The target was a MoaF-like domain-containing protein from Flammeovirgaceae.

Target sequence: MNKKDLAGKTLVYAYDNGESYQLDFEEKLVKWTCIAGSAKGYSGTEIYDFAEVAPDILFVSWLEKSREVVSAVFNLNTMKVFCSYVYEMEKHQWEGKIISFSGR

Starting nanobody, numbered sequentially along the chain: QVQLVESGGGLVQAGGSLRLSCAASGSTILFIIAGWYRQAPGKQRELVATINYAGITKYADSVKGRFTISRDNAKNTVYLQMNSLKPEDTAVYYCRHEYFTDDDEEVYWGQGTQVTVSS

This is the structural model for those sequences.
């Protein structure tokens, strides 16, 4: 799977901290939306990097304009997500569950 | 256009508390980064605290453990709870919002609110 194969797909996941996100993939851009939790209503559209690092294990990363770095691993075999979020030289790590991954 | 209005400043005795508010109006767009800055007479404006859209906060060393930044997205308002105030905290406090649209950064400042801490 490459970025062309990812285009048109939507990924929904929820972290154990109560925040939930939706990613809408295009070939070059990803739109992220917070759909539940304290950041509900925030969204952004970013240039992303992608690799399928093993069968059905997706590594997605991007840099946001306010200089946050987001790196996430989505394991579709276990339906788990792990995310590293860097802001102002401090790392935050969250984990949670994949709710759905579907095409349009 | 976004307009920021600070409130909650005033005169307080050392050891006291104040809560500053920064209400944004003129748009329903939420900030990506919001912050509080302060400027004492004869000094440069300095960062006090920031909060980003994800809720991650940062504080100046001089205020850590005493000040808390928070937000209420439903009211488009950012707060600064100031506890254990010291005379050194006397300054004009300004709120600052950053918005990012396409390739542009937009920054807005409030008018400032005076905080005076008496010894």
């Amino acid at each position: 799977m490459n970025k062309k194969d990812l285009a048109g797909k939507t990924l929904v996941y929820a972290y154990d901290n109560g925040e939930s996100y939706q990613l809408d993939f295009e070939e070059k851009l990803v739109k992220w939306t917070c759909i539940a939790g304290s950041a509900k209503g925030y969204s952004g559209t970013e240039i992303y990097d992608f690799a399928e690092v093993a069968p059905d294990i997706l590594f997605v990363s991007w840099l946001e304009k306010s200089r946050e770095v987001v790196s996430a691993v989505f394991n579709l075999n276990t339906m788990k997500v792990f995310c590293s979020y860097v802001y102002e030289m401090e790392k935050h790590q969250w984990e949670g569950k994949i709710i759905s991954f579907s095409g349009r | 256009q976004v307009q920021l209005v600070e409130s909650g400043g005033g005169l307080v005795q050392a050891g006291g508390s104040l809560r500053l508010s920064c209400a944004a109006s003129g748009s329903t767009i939420l900030f990506i980064i919001a912050g509080w800055y302060r400027q004492a007479p004869g000094k440069q404006r300095e960062l006090v605290a920031t909060i980003n859209y994800a809720g991650i906060t940062k504080y100046a060393d001089s205020v850590k453990g005493r000040f808390t930044i928070s937000r209420d997205n439903a009211k488009n308002t950012v707060y600064l709870q100031m506890n254990s105030l010291k005379p050194e905290d006397t300054a004009v406090y300004y709120c600052r919002h950053e918005y990012f649209t396409d390739d542009d950064e937009e920054v807005y400042w409030g008018q400032g609110t005076q905080v005076t801490v008496s010894s």

All structures and binding effects described here were computed, not measured.

## Design 1

L30Y/I32V/Y53D/D102N underperformed the starting nanobody in silico. The model could not place it reliably on the target. In the starting complex, L30 in CDR1 lay against target Y42, while I32 and the CDR3 residue D102 only grazed the target. Y53 in CDR2 did much more, packing against target W32, Y42, E64, E68 and Y85 and hydrogen bonding to E64. Swapping that ring for a negative charge beside two glutamates was a plausible cause, though the four mutations could not be separated.

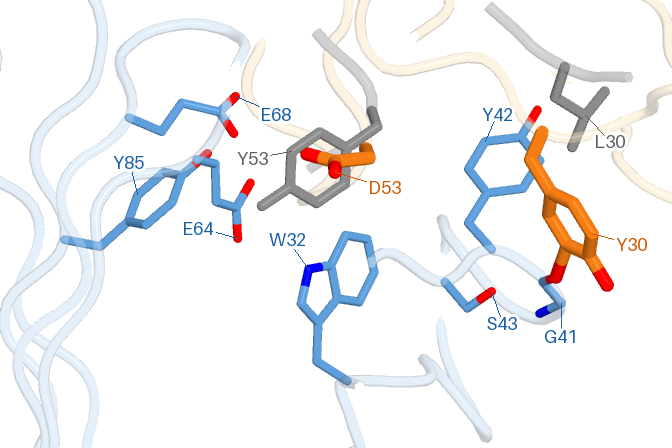
Y53D and L30Y near target W32, Y42, E64, E68 and Y85, with old side chains gray, new ones orange and target residues blue. Throughout, dashed lines are the polar contacts of just the one model drawn; the description keeps to bonds found in a majority of the models.

## Design 2

I56V, in CDR2, was expected to be a weaker binder than the start. I56 had rested against an aromatic cluster formed by target Y85, Y87, H92 and W94, and the variant had no dependable binding pose. Valine is just one carbon smaller, which suggested that this patch needed the full reach of isoleucine.

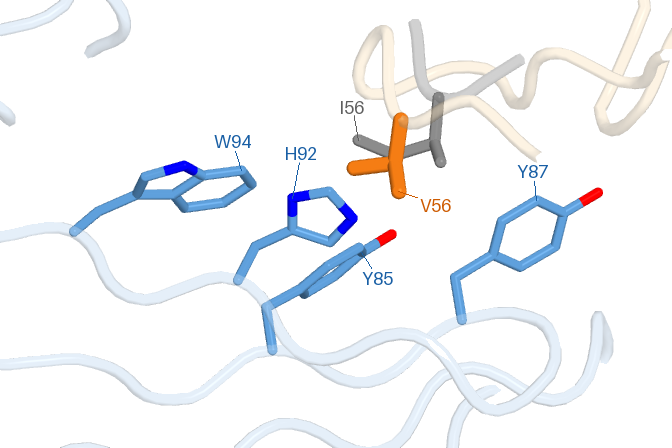
I56V beside target Y85, Y87, H92 and W94.

## Design 3

By the model, Y53S was less likely to bind. No convincing complex emerged. Serine keeps a hydroxyl but can neither cover target W32 and Y42 nor easily reach E64. Made alone, this mutation showed that the position mattered, probably through both the ring and the placement of its hydroxyl.

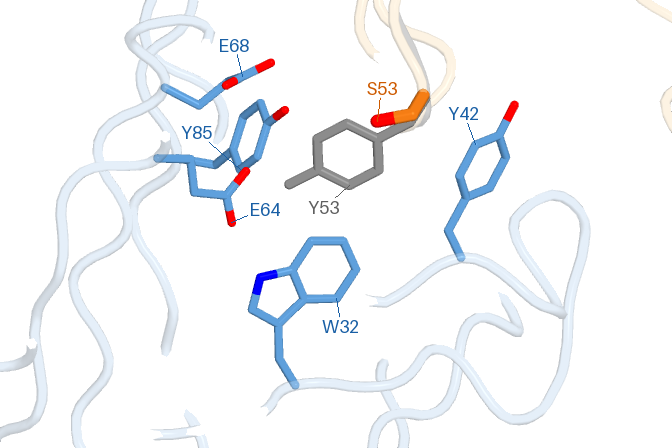
Y53S laid onto the earlier design's pose, among target W32, Y42, E64, E68 and Y85.

## Design 4

I32R outperformed the start in silico and became the best design so far. Where this CDR1 isoleucine had only brushed target S66, arginine packed against target W32 and formed a salt bridge with E46. Its long, positively charged side chain seemed well suited to an aromatic surface with an acid nearby. In CDR2, T50 gained a hydrogen bond to target Y87, while K58 lost one to the backbone of target E88.

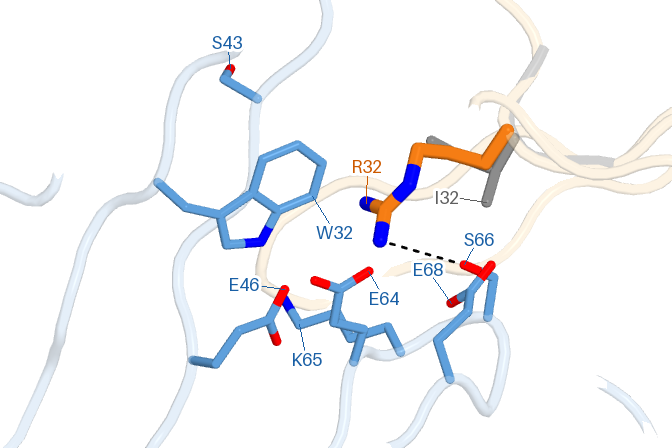
I32R with target W32, S43, E46 and S66.

## Design 5

Added to I32R, F31P/F100Y/D103E/D104S was expected to be a stronger binder, and all four mutations were carried forward. In CDR3, Y100 kept the phenylalanine's packing against target K65 and S66, and its added hydroxyl allowed a hydrogen bond to R67. P31 preserved CDR1's backbone hydrogen bond to target Y42 and may have stiffened the loop. E103 and S104 made no lasting contact.

The binder's R32 also shifted, giving up its salt bridge with target E46 for contact with S66 and a hydrogen bond to the S43 backbone. No single mutation could be credited with the gain.

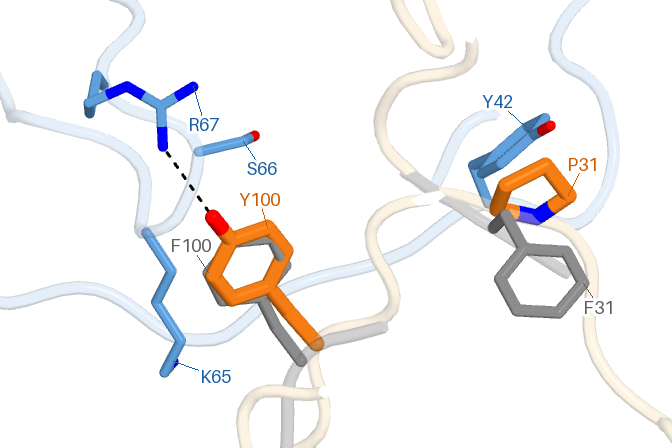
F100Y and F31P near target Y42, K65, S66 and R67.

## Design 6

N52P underperformed the best design so far by a wide margin in silico. The CDR2 asparagine had hydrogen bonded to target E68 and Y85 while lying against Y87; with proline, the model found no reliable pose. Proline cannot make those side-chain bonds, and it may also have distorted the loop carrying Y53.

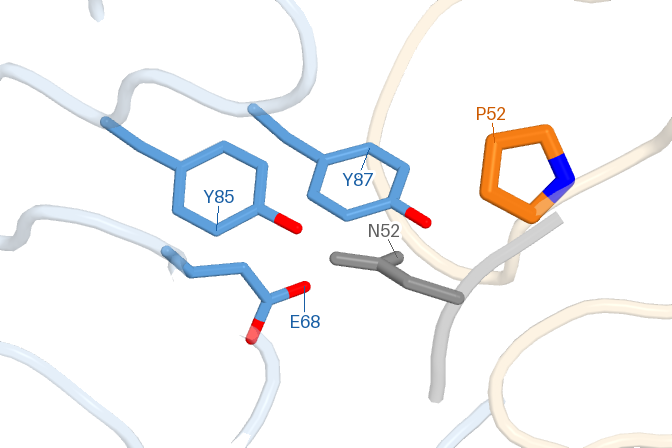
N52P beside target E68, Y85 and Y87.

## Design 7

The CDR3 mutation E98S gave a design expected to be a weaker binder. Serine lost the glutamate's salt bridge with target R67. Although Y53 gained packing against target E68, R32 lost contact with S66, and the hydrogen bonds from T50 to Y87 and from Y100 to R67 disappeared. The cost may have come from this wider loosening rather than from the charge alone.

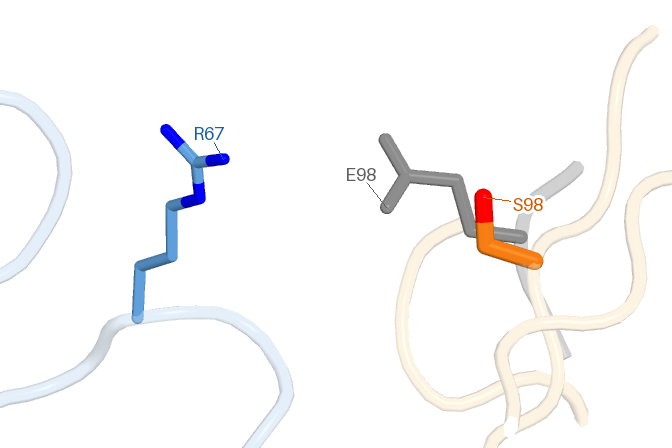
E98S near target R67.

## Design 8

E106D left the predicted binding essentially unchanged and was not kept. Neither acid at this CDR3 position held a contact with the target, so shortening the side chain had little to disturb.

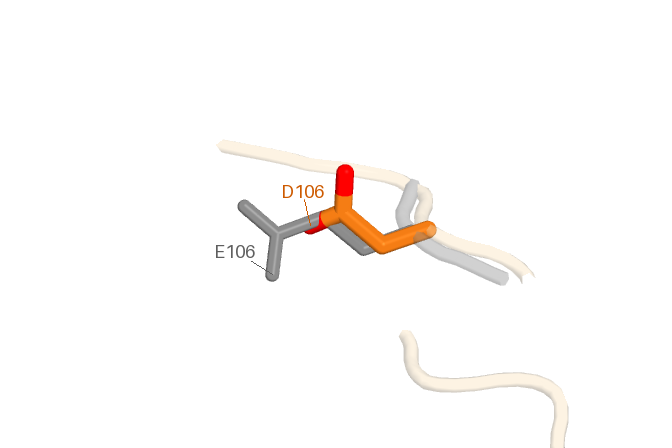
E106D, with no target residue close enough to be drawn.

## Design 9

Y53F/E98H/Y100R/D102S was far less likely to bind, by the model. It yielded no trustworthy complex. Phenylalanine lacks the hydroxyl with which Y53 had by now bonded to both target E64 and Y85. The other mutations removed two acids from CDR3 and added an arginine, in a loop facing the positively charged target K65 and R67. Lost hydrogen bonds, charge repulsion or both could have been responsible.

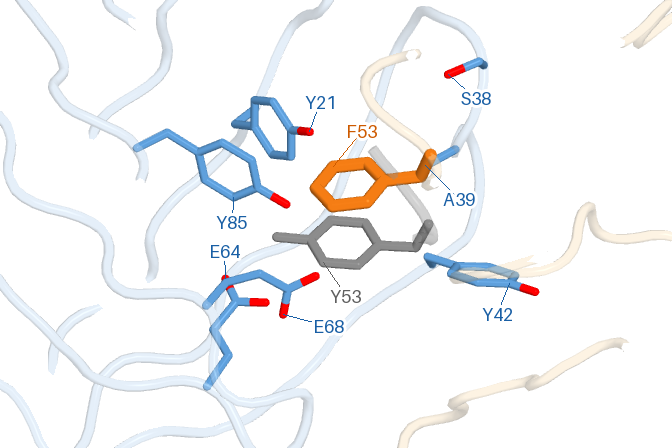
Y53F among target Y21, Y42, E64, E68 and Y85.

## Design 10

In silico, I33T underperformed the best design so far. I33 in CDR1 had packed against target S66 and Y87, whereas the smaller, more polar threonine only skimmed E68 and Y87. Both E98 and Y100 also lost their bonds to target R67, suggesting that a close fit here helped to position CDR3.

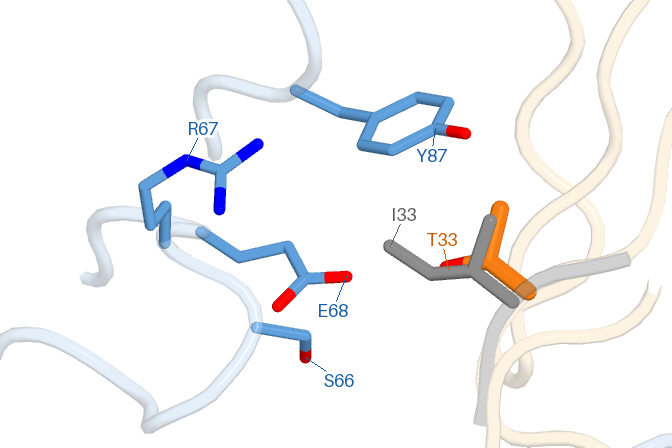
I33T near target S66, R67, E68 and Y87.

## Design 11

P31S/R32N/I33L/K58R was expected to be a much weaker binder. The model could not settle on a pose. In CDR1, the mutations freed the backbone at 31, shortened the side chain lying on target W32 and reshaped the one against Y87. In CDR2, K58 had packed against target E88 and paired with E90, and arginine kept its charge but changed its geometry. The blame could not be assigned to any one change.

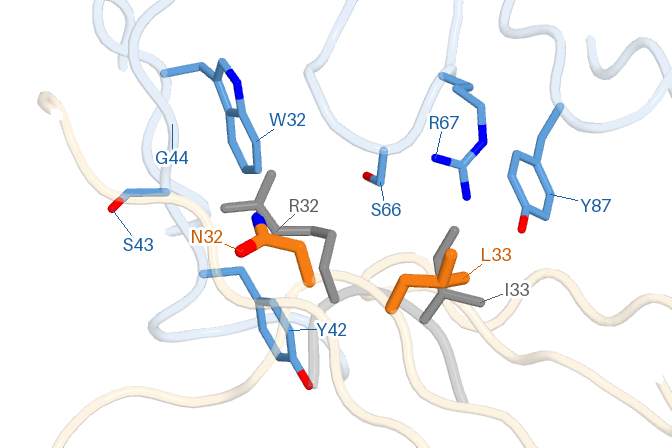
R32N and I33L near target W32, S43, S66 and Y87.

## Design 12

With T101V in CDR3, the model judged the nanobody less likely to bind. Threonine had made only glancing contact with target K65, and valine made none that persisted. Meanwhile, Y53 gained packing against target E68, and E103 formed a salt bridge with K65. These contacts did not explain the decline.

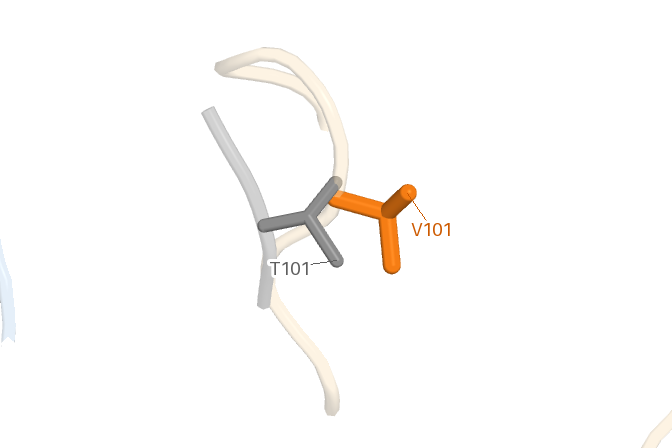
T101V, with no target residue near enough to be shown.

## Design 13

E98W performed about the same in silico as the best design so far and was not adopted. Tryptophan made no stable target contact, and both the salt bridge and Y100's hydrogen bond to target R67 were lost. Those two bonds had also vanished with E98S, so their loss alone was unlikely to explain that earlier decline. The larger side chain may have supported the loop better than serine did.

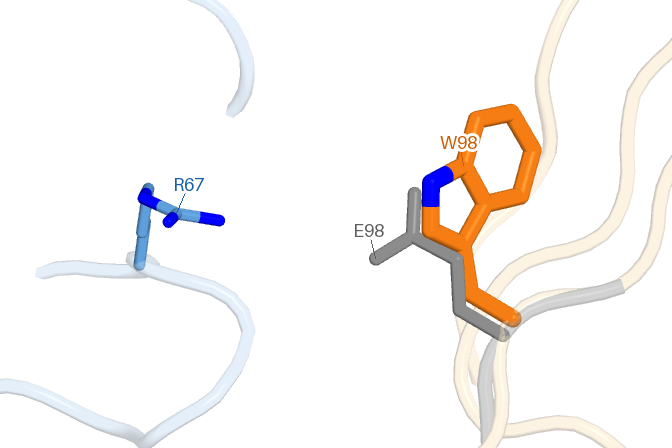
E98W near target R67.

## Design 14

For I33E, the expectation was a far weaker binder. Glutamate traded the isoleucine's packing for a hydrogen bond to target Y87, but brought a negative charge close to target E88. K58 gained contact with Y87, while I56 lost its packing against target W94. The new hydrogen bond apparently could not make up for the repulsion and the lost nonpolar fit.

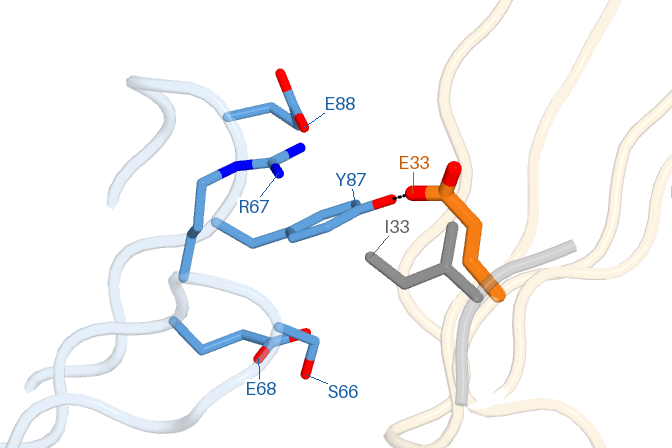
I33E beside target S66, E68, Y87 and E88.

## Design 15

L30N made the nanobody more likely to bind, by the model, and joined the best design so far. Asparagine at this CDR1 position packed against target Y42 as leucine had, so the contacts gave no clear reason for the gain. A polar side chain may simply have suited the loop better.

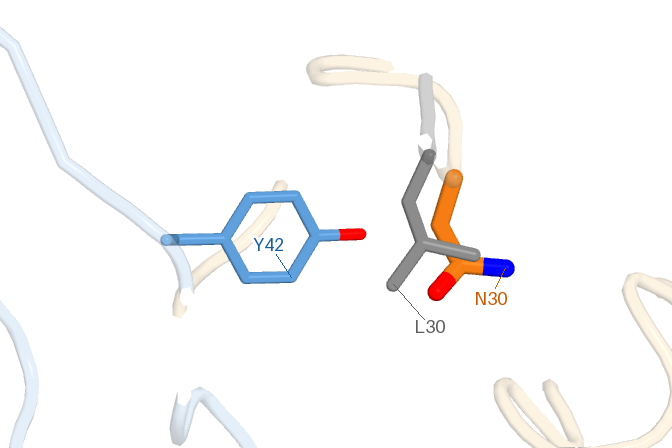
L30N against target Y42.

## Design 16

P31F/R32F/Y100F/S104G underperformed in silico against the design carrying N30. F31 kept the backbone hydrogen bond to target Y42, and position 104 stayed out of contact. F32 packed against target W32, Y42 and S66 but lacked arginine's hydrogen bond to the S43 backbone. F100 still lay on target K65 and S66 but could not bond to R67. Broader aromatic packing seemed not to compensate for the lost polar groups, although no mutation was isolated.

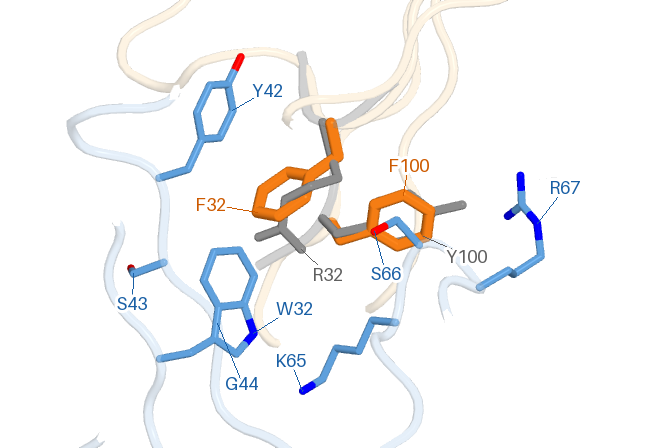
R32F and Y100F near target W32, Y42, S43, K65, S66 and R67.

## Design 17

A weaker binder was expected from D102Y. In the best design so far, this CDR3 aspartate had come to form a salt bridge with target K65, whereas tyrosine merely packed against the lysine. The result suggested that an opposite charge served better here than a large ring.

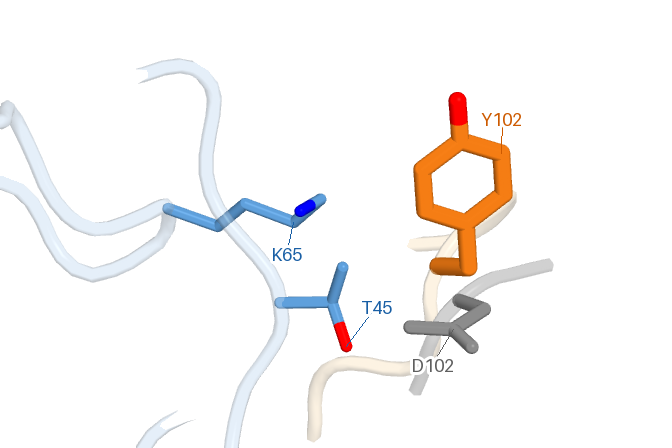
D102Y near target T45 and K65.

## Design 18

I33M was much less likely to bind, according to the model. Methionine kept contact with target Y87 but not S66. A54 gained packing against target Y85, and T50 lost its hydrogen bond to Y87. Since methionine is also nonpolar, this result, with those for threonine and glutamate, suggested that the site needed isoleucine's branched shape as well as its hydrophobicity.

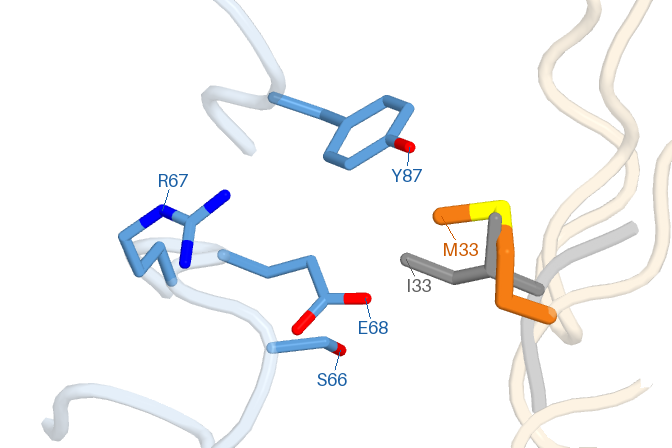
I33M near target S66, R67, E68 and Y87.

## Design 19

R32F/A54L/Y100F/S104D underperformed heavily in silico. As in design 16, the two phenylalanines packed against the target but lost the hydrogen bonds to S43 and R67. In CDR2, A54 had lightly touched target Y21, A39 and Y85, and leucine instead packed against Y85 and W94. D104 made no steady contact, and N30 lost its packing against target Y42. The bulkier L54 may have shifted the binder, but the other mutations left that uncertain.

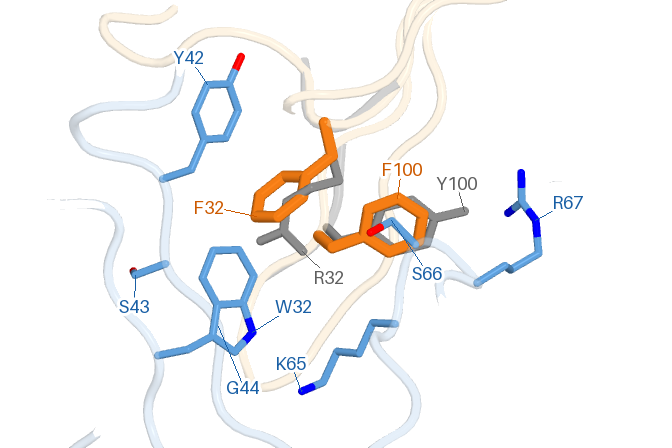
R32F and Y100F with target W32, Y42, S43, K65, S66 and R67.

## What the predictions favored

Design 15, carrying L30N/F31P/I32R/F100Y/D103E/D104S, was the best overall. It was expected to be a much stronger binder than the start, although the model was only moderately confident of its interface.

Final sequence: QVQLVESGGGLVQAGGSLRLSCAASGSTINPRIAGWYRQAPGKQRELVATINYAGITKYADSVKGRFTISRDNAKNTVYLQMNSLKPEDTAVYYCRHEYYTDESEEVYWGQGTQVTVSS

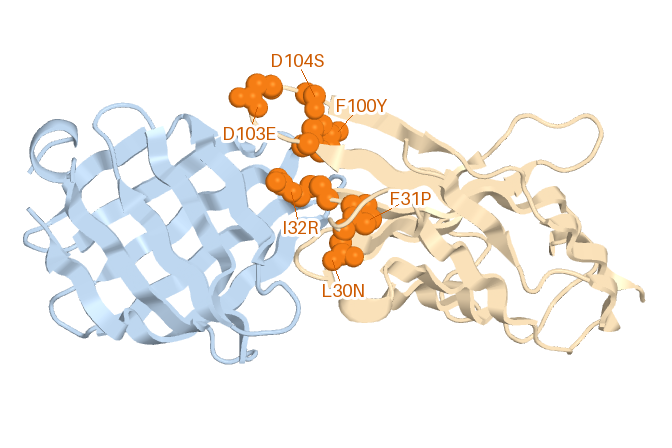
The whole final complex, with the target pale blue, the binder pale orange and side chains that differ from the start as orange spheres.

The predictions favored keeping the CDR2 core intact: N52 to hydrogen bond with target E68 and Y85, Y53 to cover W32 and Y42 while bonding to E64 and Y85, and a full-length isoleucine at 56 against the aromatic cluster. T50 and K58 added polar contacts to target Y87 and E90, and framework R71 bonded to the S38 backbone, but none was tested alone.

In CDR1, the model preferred asparagine at 30, a long arginine at 32 to reach target W32 and S43, and the branched, nonpolar I33 against S66 and Y87. In CDR3, it favored an acid at 102 opposite target K65. P31 and Y100 belonged to a favorable combination, though their separate contributions were unknown, and E98's salt bridge with target R67 appeared dispensable when tryptophan took its place.

The changes to avoid, by these predictions, were proline at 52, smaller side chains at 53 or 56, serine at 98, valine at 101 and any of the tested replacements for I33, particularly methionine or an acid near target E88. Designs that traded hydrogen-bonding or charged side chains at 32, 100 or 102 for aromatic packing alone were also expected to bind more weakly.